# Fitting an antibody to the helical face of KhpA

A surface that mixes hydrocarbon with charge poses a difficult problem. A binder must cover the nonpolar side chains without stripping water from charged groups that it cannot pair. The target here, the RNA-binding protein KhpA from Clostridia, presented such a site, with helices that carried leucine, isoleucine, valine, alanine and phenylalanine alongside lysine and arginine.

Target sequence: MSELVLFIAKSLVDNPDAVSVETKQDGDYTVIELHVAEGDMGKVIGKQGRIAKAIRTVVKAASVRENKKYMVEIA

Starting antibody Fv: VH: EVQLEESGPELVKPGASVKISCKASGYAFVLSRMNWLRQKPGQGLEWIGWVVTIITYRNEKFKDKATLTADTSSSIVYMHLSSLTSDDNAVYFCTRTDLTDGMTYWGEGTLLTVSS VL: DILMTQTPLSLPVSLGDQASISCRSSQSLENEDGIFPLEWYLQKPGQSPTLLIYKGTDRASGVPDRFSGSGSGTDFTLKISRVEAEDLGVYYCFQNTLYPSTFGAGTKLEVK

Modelled complex:
């Protein structure tokens, strides 16, 4: 799952080399923390949070394949 | 605007293979779940699988028939169908799921005819 | 695999009638959020299908309010309050809760 989030974020930003993903456990959830360059934050959040919501929707759809629960946090 | 452009009709011989394509236009291809479906003549719809950029999921029924791939730089998904018989005669649709989780966008379909 | 059983397979109507199409799944479709992500599609002759209903009850953009989806668990219904000529075609239910995702066999809505 973190590879998917990393791939998506690198495709959306101007500085893909600054993109990183970290994971941690929070109860039943695996939290995927996405980090981007400061100037790219708007590209992963989007107008009215539409891009961030789309990222979370794709992760949720893909998570059914793995039978795991994920959260995506954009930092 | 979202458009799905499928490759054109295919006429092939039994035993051959074919690779059909679906090009998605639009900014958010990497955020798309792209599906492949089959509809045999006069029959209903079957789900073959989906592609989300670097991840695929395929209906086990098609394990030995269909292979799903993508070229994310070109926004194209592919379906390779092998060992074709007349049982594979169908229209093959690509679709795109959006934020509703429904298949909101549909290609026109690719007609596959396996001559016997 | 989850079996989706649609009834009836053929539904002849007069224009202006109410129509009701049933879809029954072999297992509960409830997801973790308590939502039944059942979808309904209409395929007119010679065309690609179009999405009518998602999440069991929500109409897709541009779908008239004469279409309504309902149901829970294993039993789902699509209702058309007043059938119009543009509503004729084959209706499919689709589940995407458990893999492989599966369609019902279809219900042909046609004029008597």
């Amino acid at each position: 799952m973190s590879e998917l989030v990393l791939f998506i974020a690198k495709s959306l930003v101007d500085n893909p080399d600054a993109v990183s993903v970290e994971t941690k456990q929070d109860g039943d959830y695996t939290v995927i923390e996405l980090h981007v360059a400061e100037g790219d934050m708007g590209k992963v959040i989007g107008k009215q949070g539409r891009i961030a919501k789309a990222i979370r929707t794709v992760v949720k759809a893909a998570s059914v394949r793995e039978n795991k629960k994920y959260m995506v946090e954009i930092a | 605007e979202v458009q799905l452009e499928e490759s054109g009709p295919e006429l092939v011989k039994p035993g051959a293979s074919v690779k059909i394509s679906c090009k998605a236009s639009g900014y958010a291809f990497v955020l798309s779940r792209m599906n492949w479906l089959r509809q045999k003549p006069g029959q209903g719809l079957e789900w073959i699988g989906w592609v989300v950029t670097i991840i695929t999921y395929r209906n086990e029924k098609f394990k030995d028939k269909a292979t799903l791939t993508a070229d994310t730089s070109s926004s194209i998904v592919y379906m390779h169908l092998s060992s074709l018989t007349s049982d594979d005669n169908a229209v093959y649709f690509c679709t795109r799921t959006d934020l509703t989780d429904g298949m909101t966008y549909w290609g026109e379909g690719t007609l596959l005819t396996v001559s016997s | 695999d989850i079996l989706m059983t649609q009834t009836p397979l053929s539904l002849p109507v007069s224009l202006g009638d109410q129509a009701s199409i049933s879809c029954r799944s072999s297992q509960s479709l409830e997801n973790e959020d308590g939502i039944f992500p059942l979808e309904w599609y209409l395929q007119k002759p010679g065309q690609s299908p179009t999405l009518l209903i998602y999440k069991g009850t929500d109409r897709a953009s541009g779908v008239p309010d004469r279409f309504s989806g309902s149901g829970s668990g294993t039993d789902f219904t699509l209702k058309i309050s007043r059938v119009e000529a543009e509503d004729l075609g084959v209706y499919y239910c689709f589940q995407n809760t458990l893999y492989p995702s599966t369609f019902g066999a279809g219900t042909k809505l046609e004029v008597k």

All structures were computer models, and all binding outcomes were predictions drawn from them rather than measurements. The prefixes H: and L: mark the antibody's heavy and light chains, each numbered sequentially, and residues without a prefix belong to the target. Each trial was compared with the parent sequence, meaning the best design up to that point.

At the start, the heavy-chain loops CDR-H1 and CDR-H2 covered much of the nonpolar surface. CDR-H3 touched target Ala54, while the light chain reached Lys60 and Val64.

## Trial 1: H:Gly102 and L:Gly56

Changing H:glycine 102 to aspartate and L:glycine 56 to alanine was expected to enhance affinity. Neither glycine had made a lasting contact. H:Asp102, in CDR-H3, formed a salt bridge with target Lys53, while L:Ala56, in CDR-L2, stayed off the target. The charge pair was a plausible source of the gain, although the replacements were not tested separately and packing also shifted in CDR-H2 and CDR-H3. Both were carried forward.

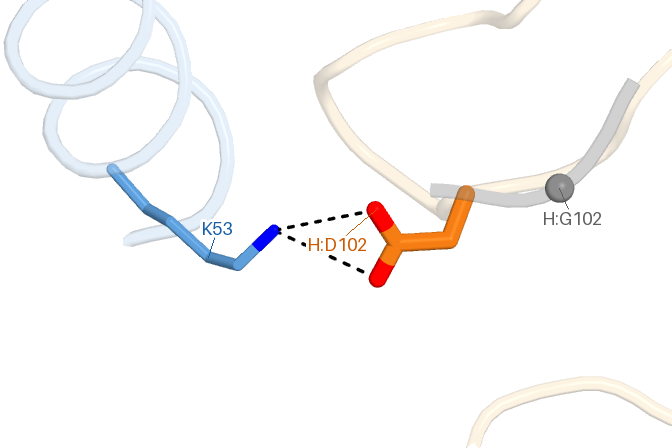
H:glycine 102 to aspartate near target Lys53, with the old binder laid onto the new pose, the old residue gray, the new one orange and the target blue. The close-ups each come from a single predicted structure, whose polar contacts are dashed; only those that persist from model to model count as bonds in the text.

## Trial 2: H:Arg33 and H:Thr100

The combination of H:arginine 33 to valine and H:threonine 100 to glutamate ranked worse and was dropped. In the parent sequence, H:Arg33 of CDR-H1 had grazed target Thr57, and H:Thr100 of CDR-H3 had rested against Arg50 and Ile51. A glutamate might seem a natural partner for Arg50, but the variant could not be placed reliably on the target, so neither that pairing nor the cause of the loss could be assessed.

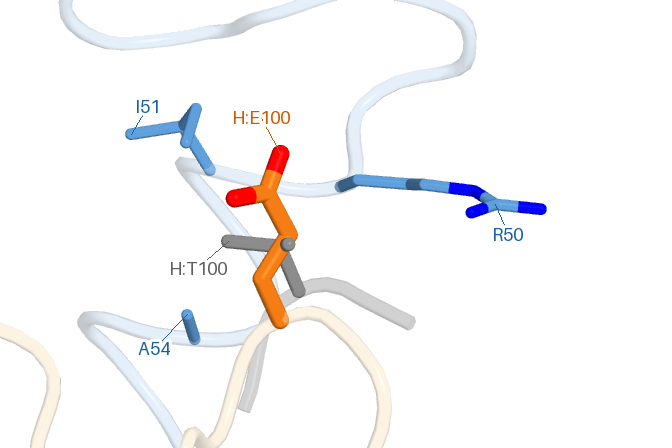
H:threonine 100 to glutamate, with target Arg50, Ile51 and Ala54.

## Trial 3: H:Ile54 and H:Asp101

Changing H:isoleucine 54 to tyrosine and H:aspartate 101 to threonine gave a better predicted binder. The isoleucine, in CDR-H2, had lacked a stable contact in the parent sequence, whereas tyrosine lay against target Leu4 and Phe7, nonpolar partners well suited to a broad ring. In CDR-H3, H:Thr101 brushed Arg50, which the aspartate had not engaged. The ring seemed the likelier contributor, but this trial could not separate the two. Both were kept.

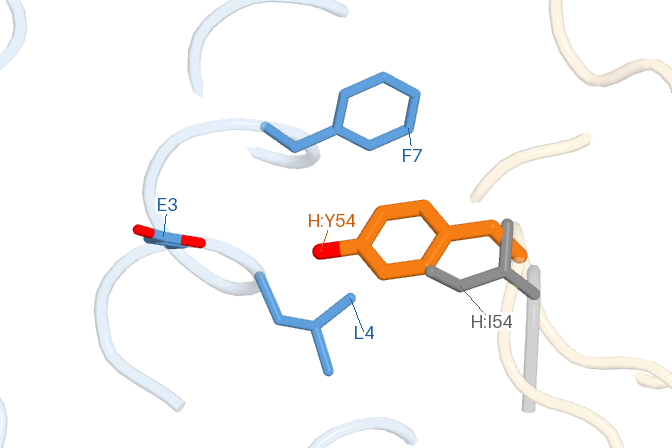
H:isoleucine 54 to tyrosine, with target Glu3, Leu4 and Phe7.

## Trial 4: L:Glu32 and L:Tyr99

Together, L:glutamate 32 to serine and L:tyrosine 99 to asparagine were predicted to be harmless, though no improvement. In CDR-L1, a salt bridge to target Lys60 became a hydrogen bond from serine. In CDR-L3, asparagine only skimmed Val64, which tyrosine had covered. Elsewhere H:Leu31 gained Ala54 and H:Tyr57 lost Arg65, so opposing effects may have cancelled. The parent sequence was retained.

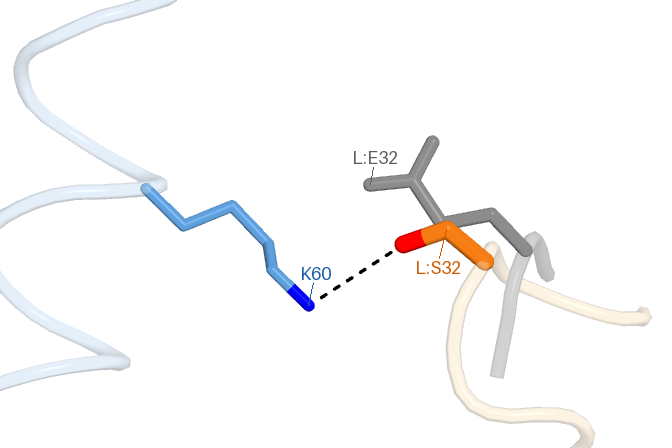
L:glutamate 32 to serine, with target Lys60.

## Trial 5: H:Leu99

With H:leucine 99 changed to isoleucine, the design scored far below the parent sequence. This CDR-H3 residue kept target Ala54 and Thr57 and even added Val58, but H:Leu31 and H:Thr100 both lost Ile51, and H:Thr53 lost Ile8. Isoleucine branches closer to the backbone than leucine, which may have constrained the loop and disturbed packing elsewhere. The replacement, conservative as it looked, was discarded.

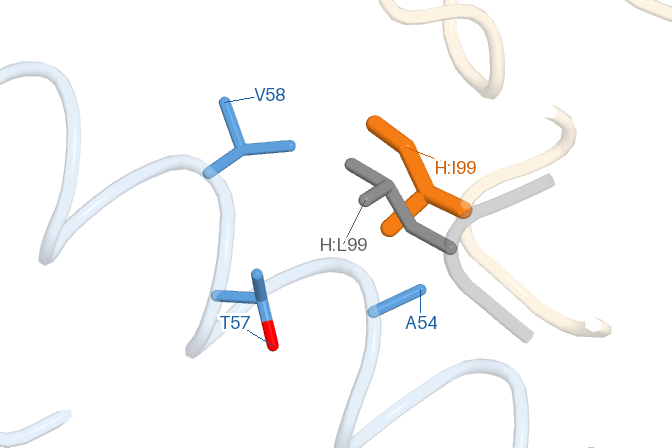
H:leucine 99 to isoleucine, with target Ala54, Thr57 and Val58.

## Trial 6: H:Tyr54 and H:Leu99

Pairing H:tyrosine 54 to isoleucine with H:leucine 99 to isoleucine ranked far worse. The tyrosine had covered target Leu4 and Phe7, and the leucine Ala54 and Thr57. No trustworthy arrangement emerged for the new complex. Because H:Ile99 alone had already been very costly, the added price of losing the ring could not be judged. Neither replacement was kept.

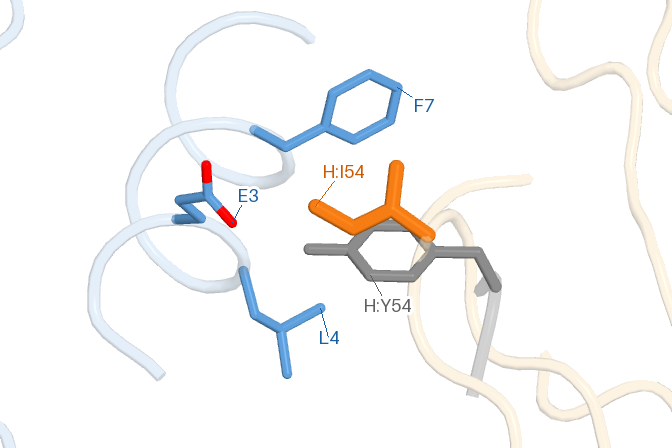
H:tyrosine 54 to isoleucine, with target Glu3, Leu4 and Phe7.

## Trial 7: H:Leu31

The replacement of H:leucine 31 to phenylalanine was expected to reduce affinity and was rejected. Leucine, in CDR-H1, had contacted target Leu12 and Ile51, and the ring added Ile8, Ala54, Ile55 and Val58. However, H:Val30 lost Ser11, H:Thr53 lost Ile8, and H:Leu99 traded Ala54 for Val58. The larger side chain probably won its contacts by displacing its neighbours, a reminder that touching more of a target need not mean fitting it better.

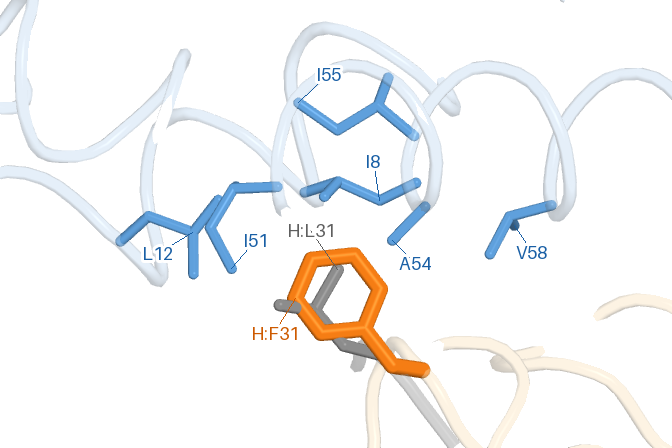
H:leucine 31 to phenylalanine, with target Ile8, Leu12, Ile51, Ala54, Ile55 and Val58.

## Trial 8: H:Tyr57 and L:Asp33

Changing H:tyrosine 57 to phenylalanine and L:aspartate 33 to isoleucine left predicted affinity about the same. Without its hydroxyl, the CDR-H2 ring still met target Val64 but no longer Arg65. In CDR-L1, isoleucine gave up the salt bridge to Lys60 and found no other partner. Those interactions appeared dispensable, perhaps because water competes well for charged groups. The parent sequence stood.

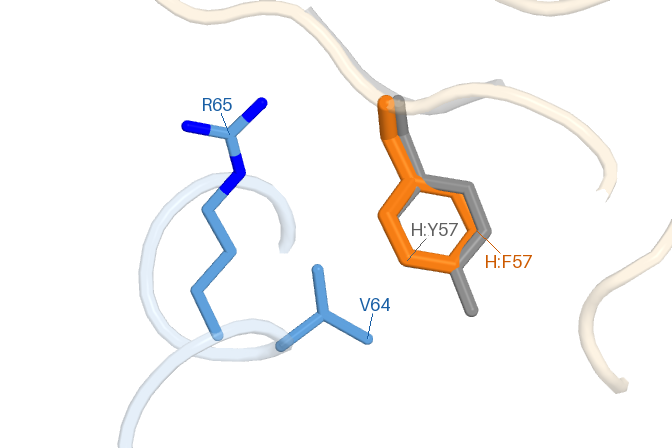
H:tyrosine 57 to phenylalanine, with target Val64 and Arg65.

## Trial 9: H:Tyr54

A poorer predicted binder resulted from changing H:tyrosine 54 to leucine. Leucine held neither target Leu4 nor Phe7. Contacts from other binder residues to Ile51, Arg65 and Lys60 also lapsed, although H:Leu31 gained Ala54. This single replacement suggested that nonpolar character was not enough here and that tyrosine's reach or shape mattered. Tyrosine stayed.

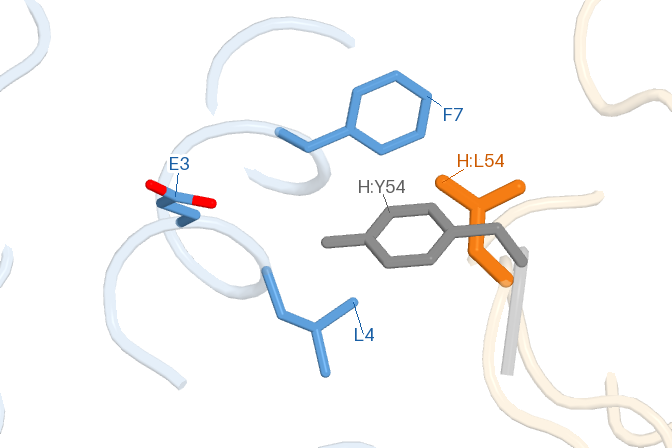
H:tyrosine 54 to leucine, with target Glu3, Leu4 and Phe7.

## Trial 10: H:Arg58

The change of H:arginine 58 to tyrosine scored about level with the parent sequence and was not adopted. Neither side chain at this CDR-H2 position engaged the target consistently. H:Val30 lost target Ile8, H:Tyr57 lost Arg65 and L:Asp33 lost its bridge to Lys60, again suggesting that the last two contacts carried little weight.

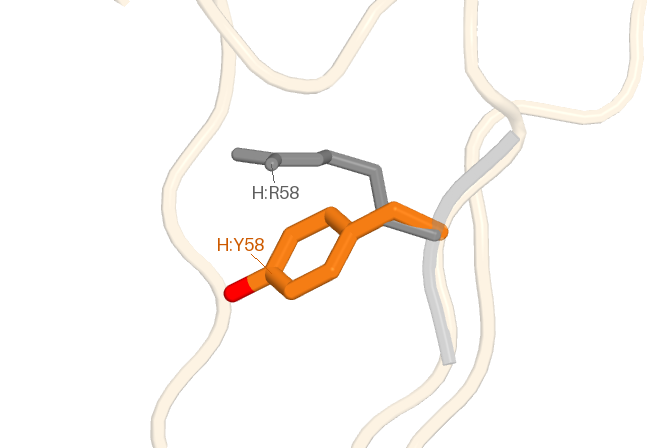
H:arginine 58 to tyrosine, with no target residue near enough to be drawn.

## Trial 11: H:Tyr57 and H:Thr100

Changing H:tyrosine 57 to methionine and H:threonine 100 to arginine was predicted to be harmful. Methionine kept target Val64 but lost Arg65. Arginine still lay against Arg50 and Ile51, but without the backbone hydrogen bond that threonine had made to Arg50. H:Leu31 also lost Ile51, and H:Leu99 lost Thr57. Placing positive charge beside Arg50 was a possible cause, though methionine could have shared the blame. Both were dropped.

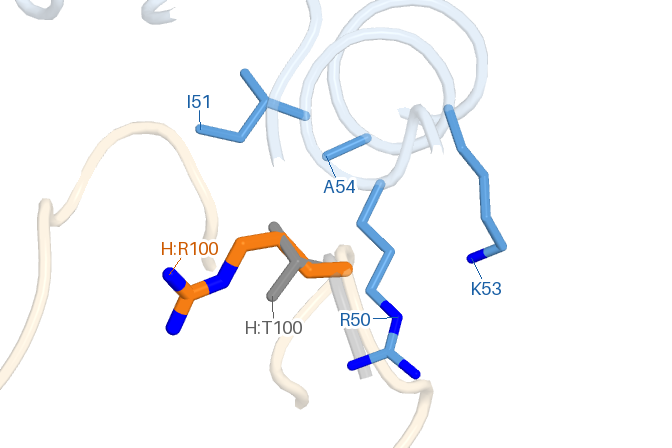
H:threonine 100 to arginine, with target Arg50, Ile51, Lys53 and Ala54.

## Trial 12: H:Leu99 and H:Thr101

The design carrying H:leucine 99 to phenylalanine and H:threonine 101 to lysine ranked worse. The antibody was modelled in a different position, with H:Phe99 against target Glu22, Lys24, Val31 and Glu33 instead of Ala54 and Thr57, and with a backbone hydrogen bond to Lys24. H:Lys101 lacked threonine's faint contact with Arg50. Added bulk, added positive charge or both may have disfavoured the original site. The parent sequence was unchanged.

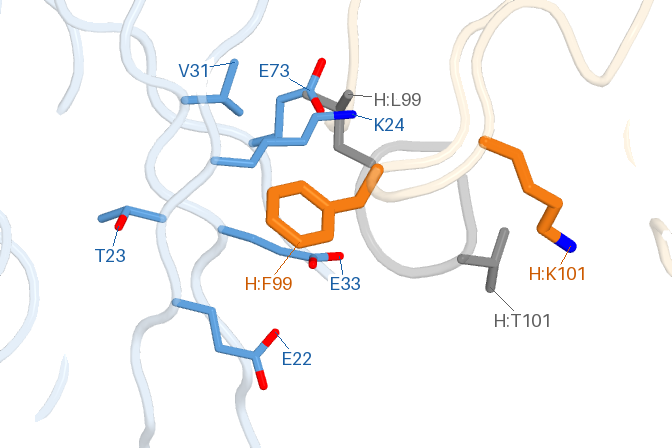
H:leucine 99 to phenylalanine and H:threonine 101 to lysine, with the old binder laid onto the new pose near target Glu22, Lys24, Val31 and Glu33.

## Trial 13: H:Arg33

Changing H:arginine 33 to isoleucine was predicted to be helpful and was carried forward. Arginine had only grazed target Thr57, and isoleucine made no persistent contact, so the benefit seemed indirect. H:Leu31 gained Ala54 and H:Leu99 gained Val58, while H:Thr53 lost Ile8 and H:Thr100 lost its packing against Arg50. Removing a positive charge near a basic surface may have helped. Valine had also removed it in trial 2, but the accompanying glutamate could have masked any benefit.

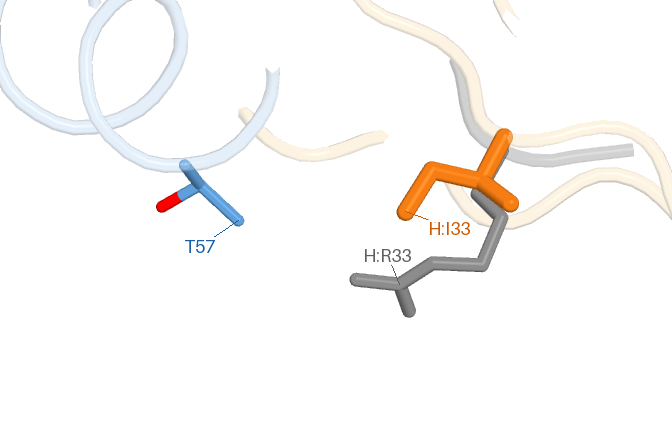
H:arginine 33 to isoleucine, with target Thr57.

## Trial 14: L:Tyr99

The replacement of L:tyrosine 99 to glutamine scored below the parent sequence and was set aside. The ring had lain against target Val64, which the flexible, polar glutamine scarcely reached. Lost nonpolar contact was a reasonable explanation. Asparagine had weakened the same contact without a net penalty in trial 4, however, so either its companion replacement compensated or this contact was only part of the story.

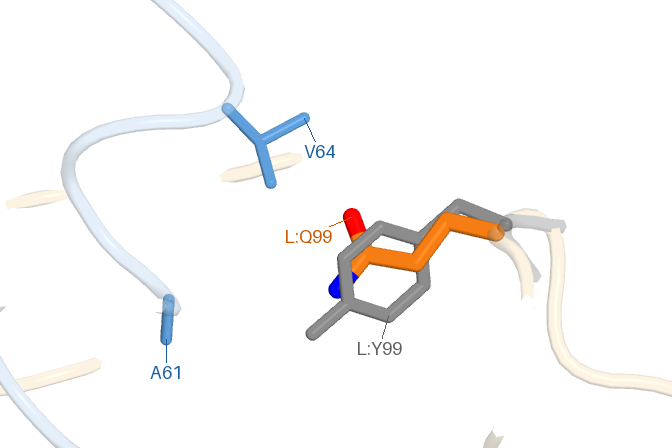
L:tyrosine 99 to glutamine, with target Ala61 and Val64.

## Trial 15: H:Tyr54 and L:Asn31

Changing H:tyrosine 54 to lysine and L:asparagine 31 to aspartate was expected to reduce affinity. Lysine retained target Phe7 but lost both the packing against Leu4 and tyrosine's hydrogen bond to its backbone. In CDR-L1, aspartate made glancing contact with Lys60, where asparagine had made none. The result agreed with a preference for H:Tyr54 without isolating it, and neither replacement was kept.

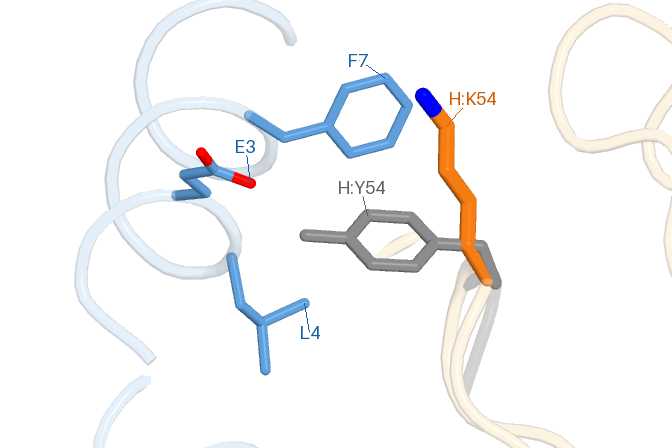
H:tyrosine 54 to lysine, with target Glu3, Leu4 and Phe7.

## Trial 16: H:Thr53

With H:threonine 53 changed to valine, the design scored above the parent sequence and took its place. This CDR-H2 replacement exchanged a hydroxyl for a methyl at nearly constant size. Valine kept target Leu4 and Phe7 and added Ile8, while H:Thr100 regained its backbone hydrogen bond to Arg50. The nonpolar patch probably favoured a side chain that could be buried without dehydrating a hydroxyl.

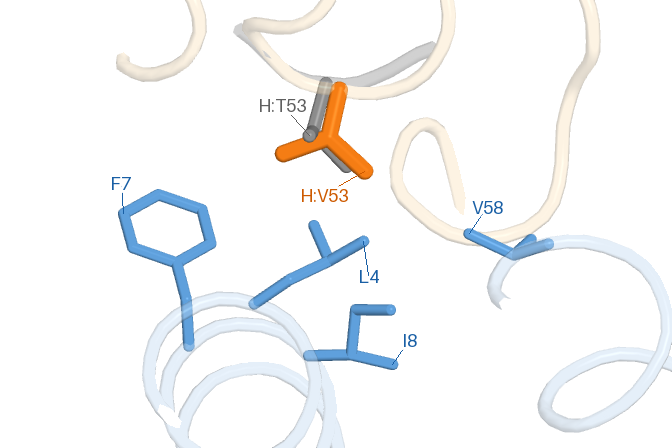
H:threonine 53 to valine, with target Leu4, Phe7, Ile8 and Val58.

## Trial 17: H:Leu99 and H:Met103

The combination of H:leucine 99 to glycine and H:methionine 103 to glutamate ranked better, and both were kept. Glycine surrendered leucine's contacts with target Ala54, Thr57 and Val58 but made a backbone hydrogen bond to Lys53. Neither H:Met103 nor H:Glu103 held the target. H:Ile33 gained Ala61, and H:Trp50 and H:Val52 gained Ala62, while H:Trp50 lost Val64, H:Val53 lost Ile8 and H:Ile55 lost Ala62. Glycine may have let CDR-H3 settle differently, and glutamate may have complemented the basic surface from a distance, but their shares remained unknown.

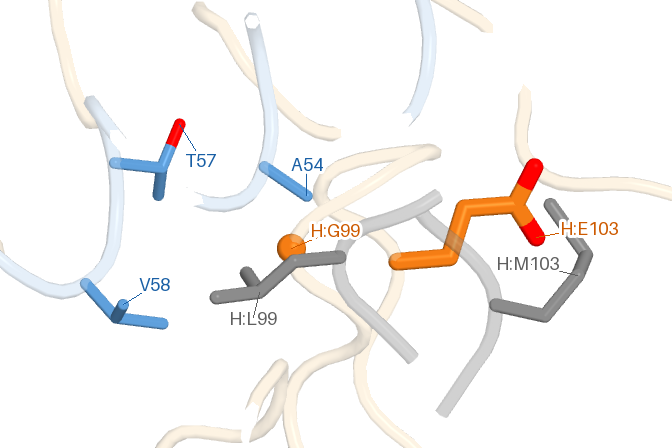
H:leucine 99 to glycine and H:methionine 103 to glutamate, with target Ala54, Thr57 and Val58.

## Trial 18: H:Val52 and H:Thr56

Changing H:valine 52 to arginine and H:threonine 56 to serine gave a far poorer predicted binder. In CDR-H2, valine had sat against target Val58 and Ala62, and threonine had made a backbone hydrogen bond to Arg65. The new complex was too uncertain to interpret. A long, charged side chain in a nonpolar spot was the likelier problem, since serine could in principle preserve a backbone bond. Both were discarded.

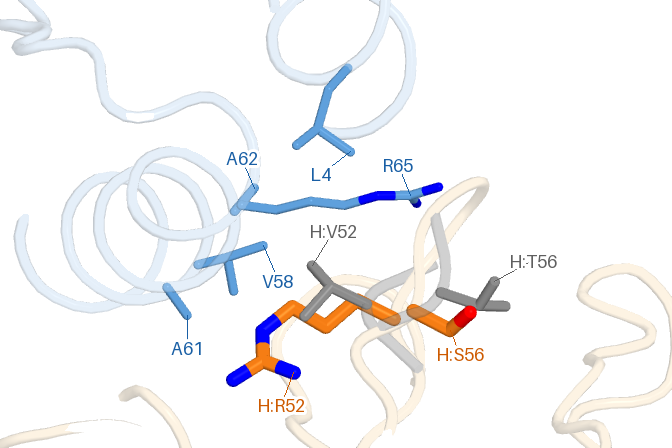
H:valine 52 to arginine and H:threonine 56 to serine, with target Leu4, Val58, Ala61, Ala62 and Arg65.

## The final design and what the site favoured

The best design came from trial 17 and ranked far better than the start. It carried H:Ile33, H:Val53, H:Tyr54, H:Gly99, H:Thr101, H:Asp102, H:Glu103 and L:Ala56, and its interface was modelled with confidence.

Final sequence: VH: EVQLEESGPELVKPGASVKISCKASGYAFVLSIMNWLRQKPGQGLEWIGWVVVYITYRNEKFKDKATLTADTSSSIVYMHLSSLTSDDNAVYFCTRTDGTTDETYWGEGTLLTVSS VL: DILMTQTPLSLPVSLGDQASISCRSSQSLENEDGIFPLEWYLQKPGQSPTLLIYKATDRASGVPDRFSGSGSGTDFTLKISRVEAEDLGVYYCFQNTLYPSTFGAGTKLEVK

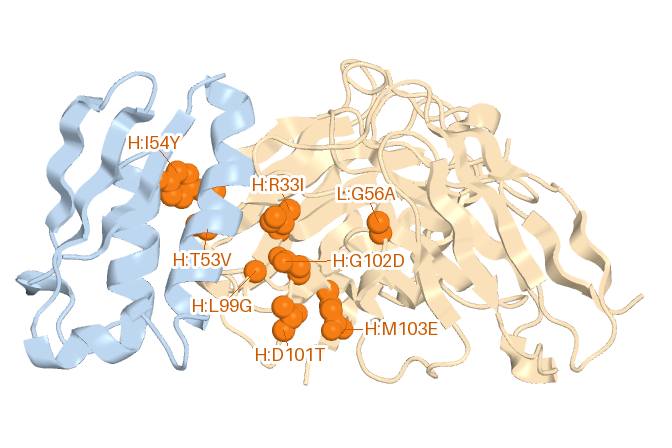
The final complex, with the target pale blue, the binder pale orange and the side chains that differ from the start as orange spheres.

The predictions favoured a nonpolar core built from modest side chains. H:Val30 and H:Leu31 covered the region around target Ile8, Leu12 and Ile51, H:Val53 met Leu4 and Phe7, and H:Ile33 and H:Val52 joined H:Trp50 over Val58, Ala61 and Ala62. A larger residue was preferred at H:Tyr54, which both covered Leu4 and Phe7 and hydrogen-bonded to the target backbone. Beside Val64, L:Tyr99 did better than glutamine.

Near target Arg50 and Lys53, the favoured CDR-H3 combined flexible H:Gly99, small H:Thr100 and the salt-bridging H:Asp102, although that evidence came from paired replacements. The salt bridges to Lys60 appeared individually expendable.

The predictions argued against phenylalanine in place of H:Leu31, leucine in place of H:Tyr54 and especially isoleucine at the position of H:Gly99. Less directly, they disfavoured arginine in place of H:Val52, either charge in place of H:Thr100, and added positive charge in the contacting loops.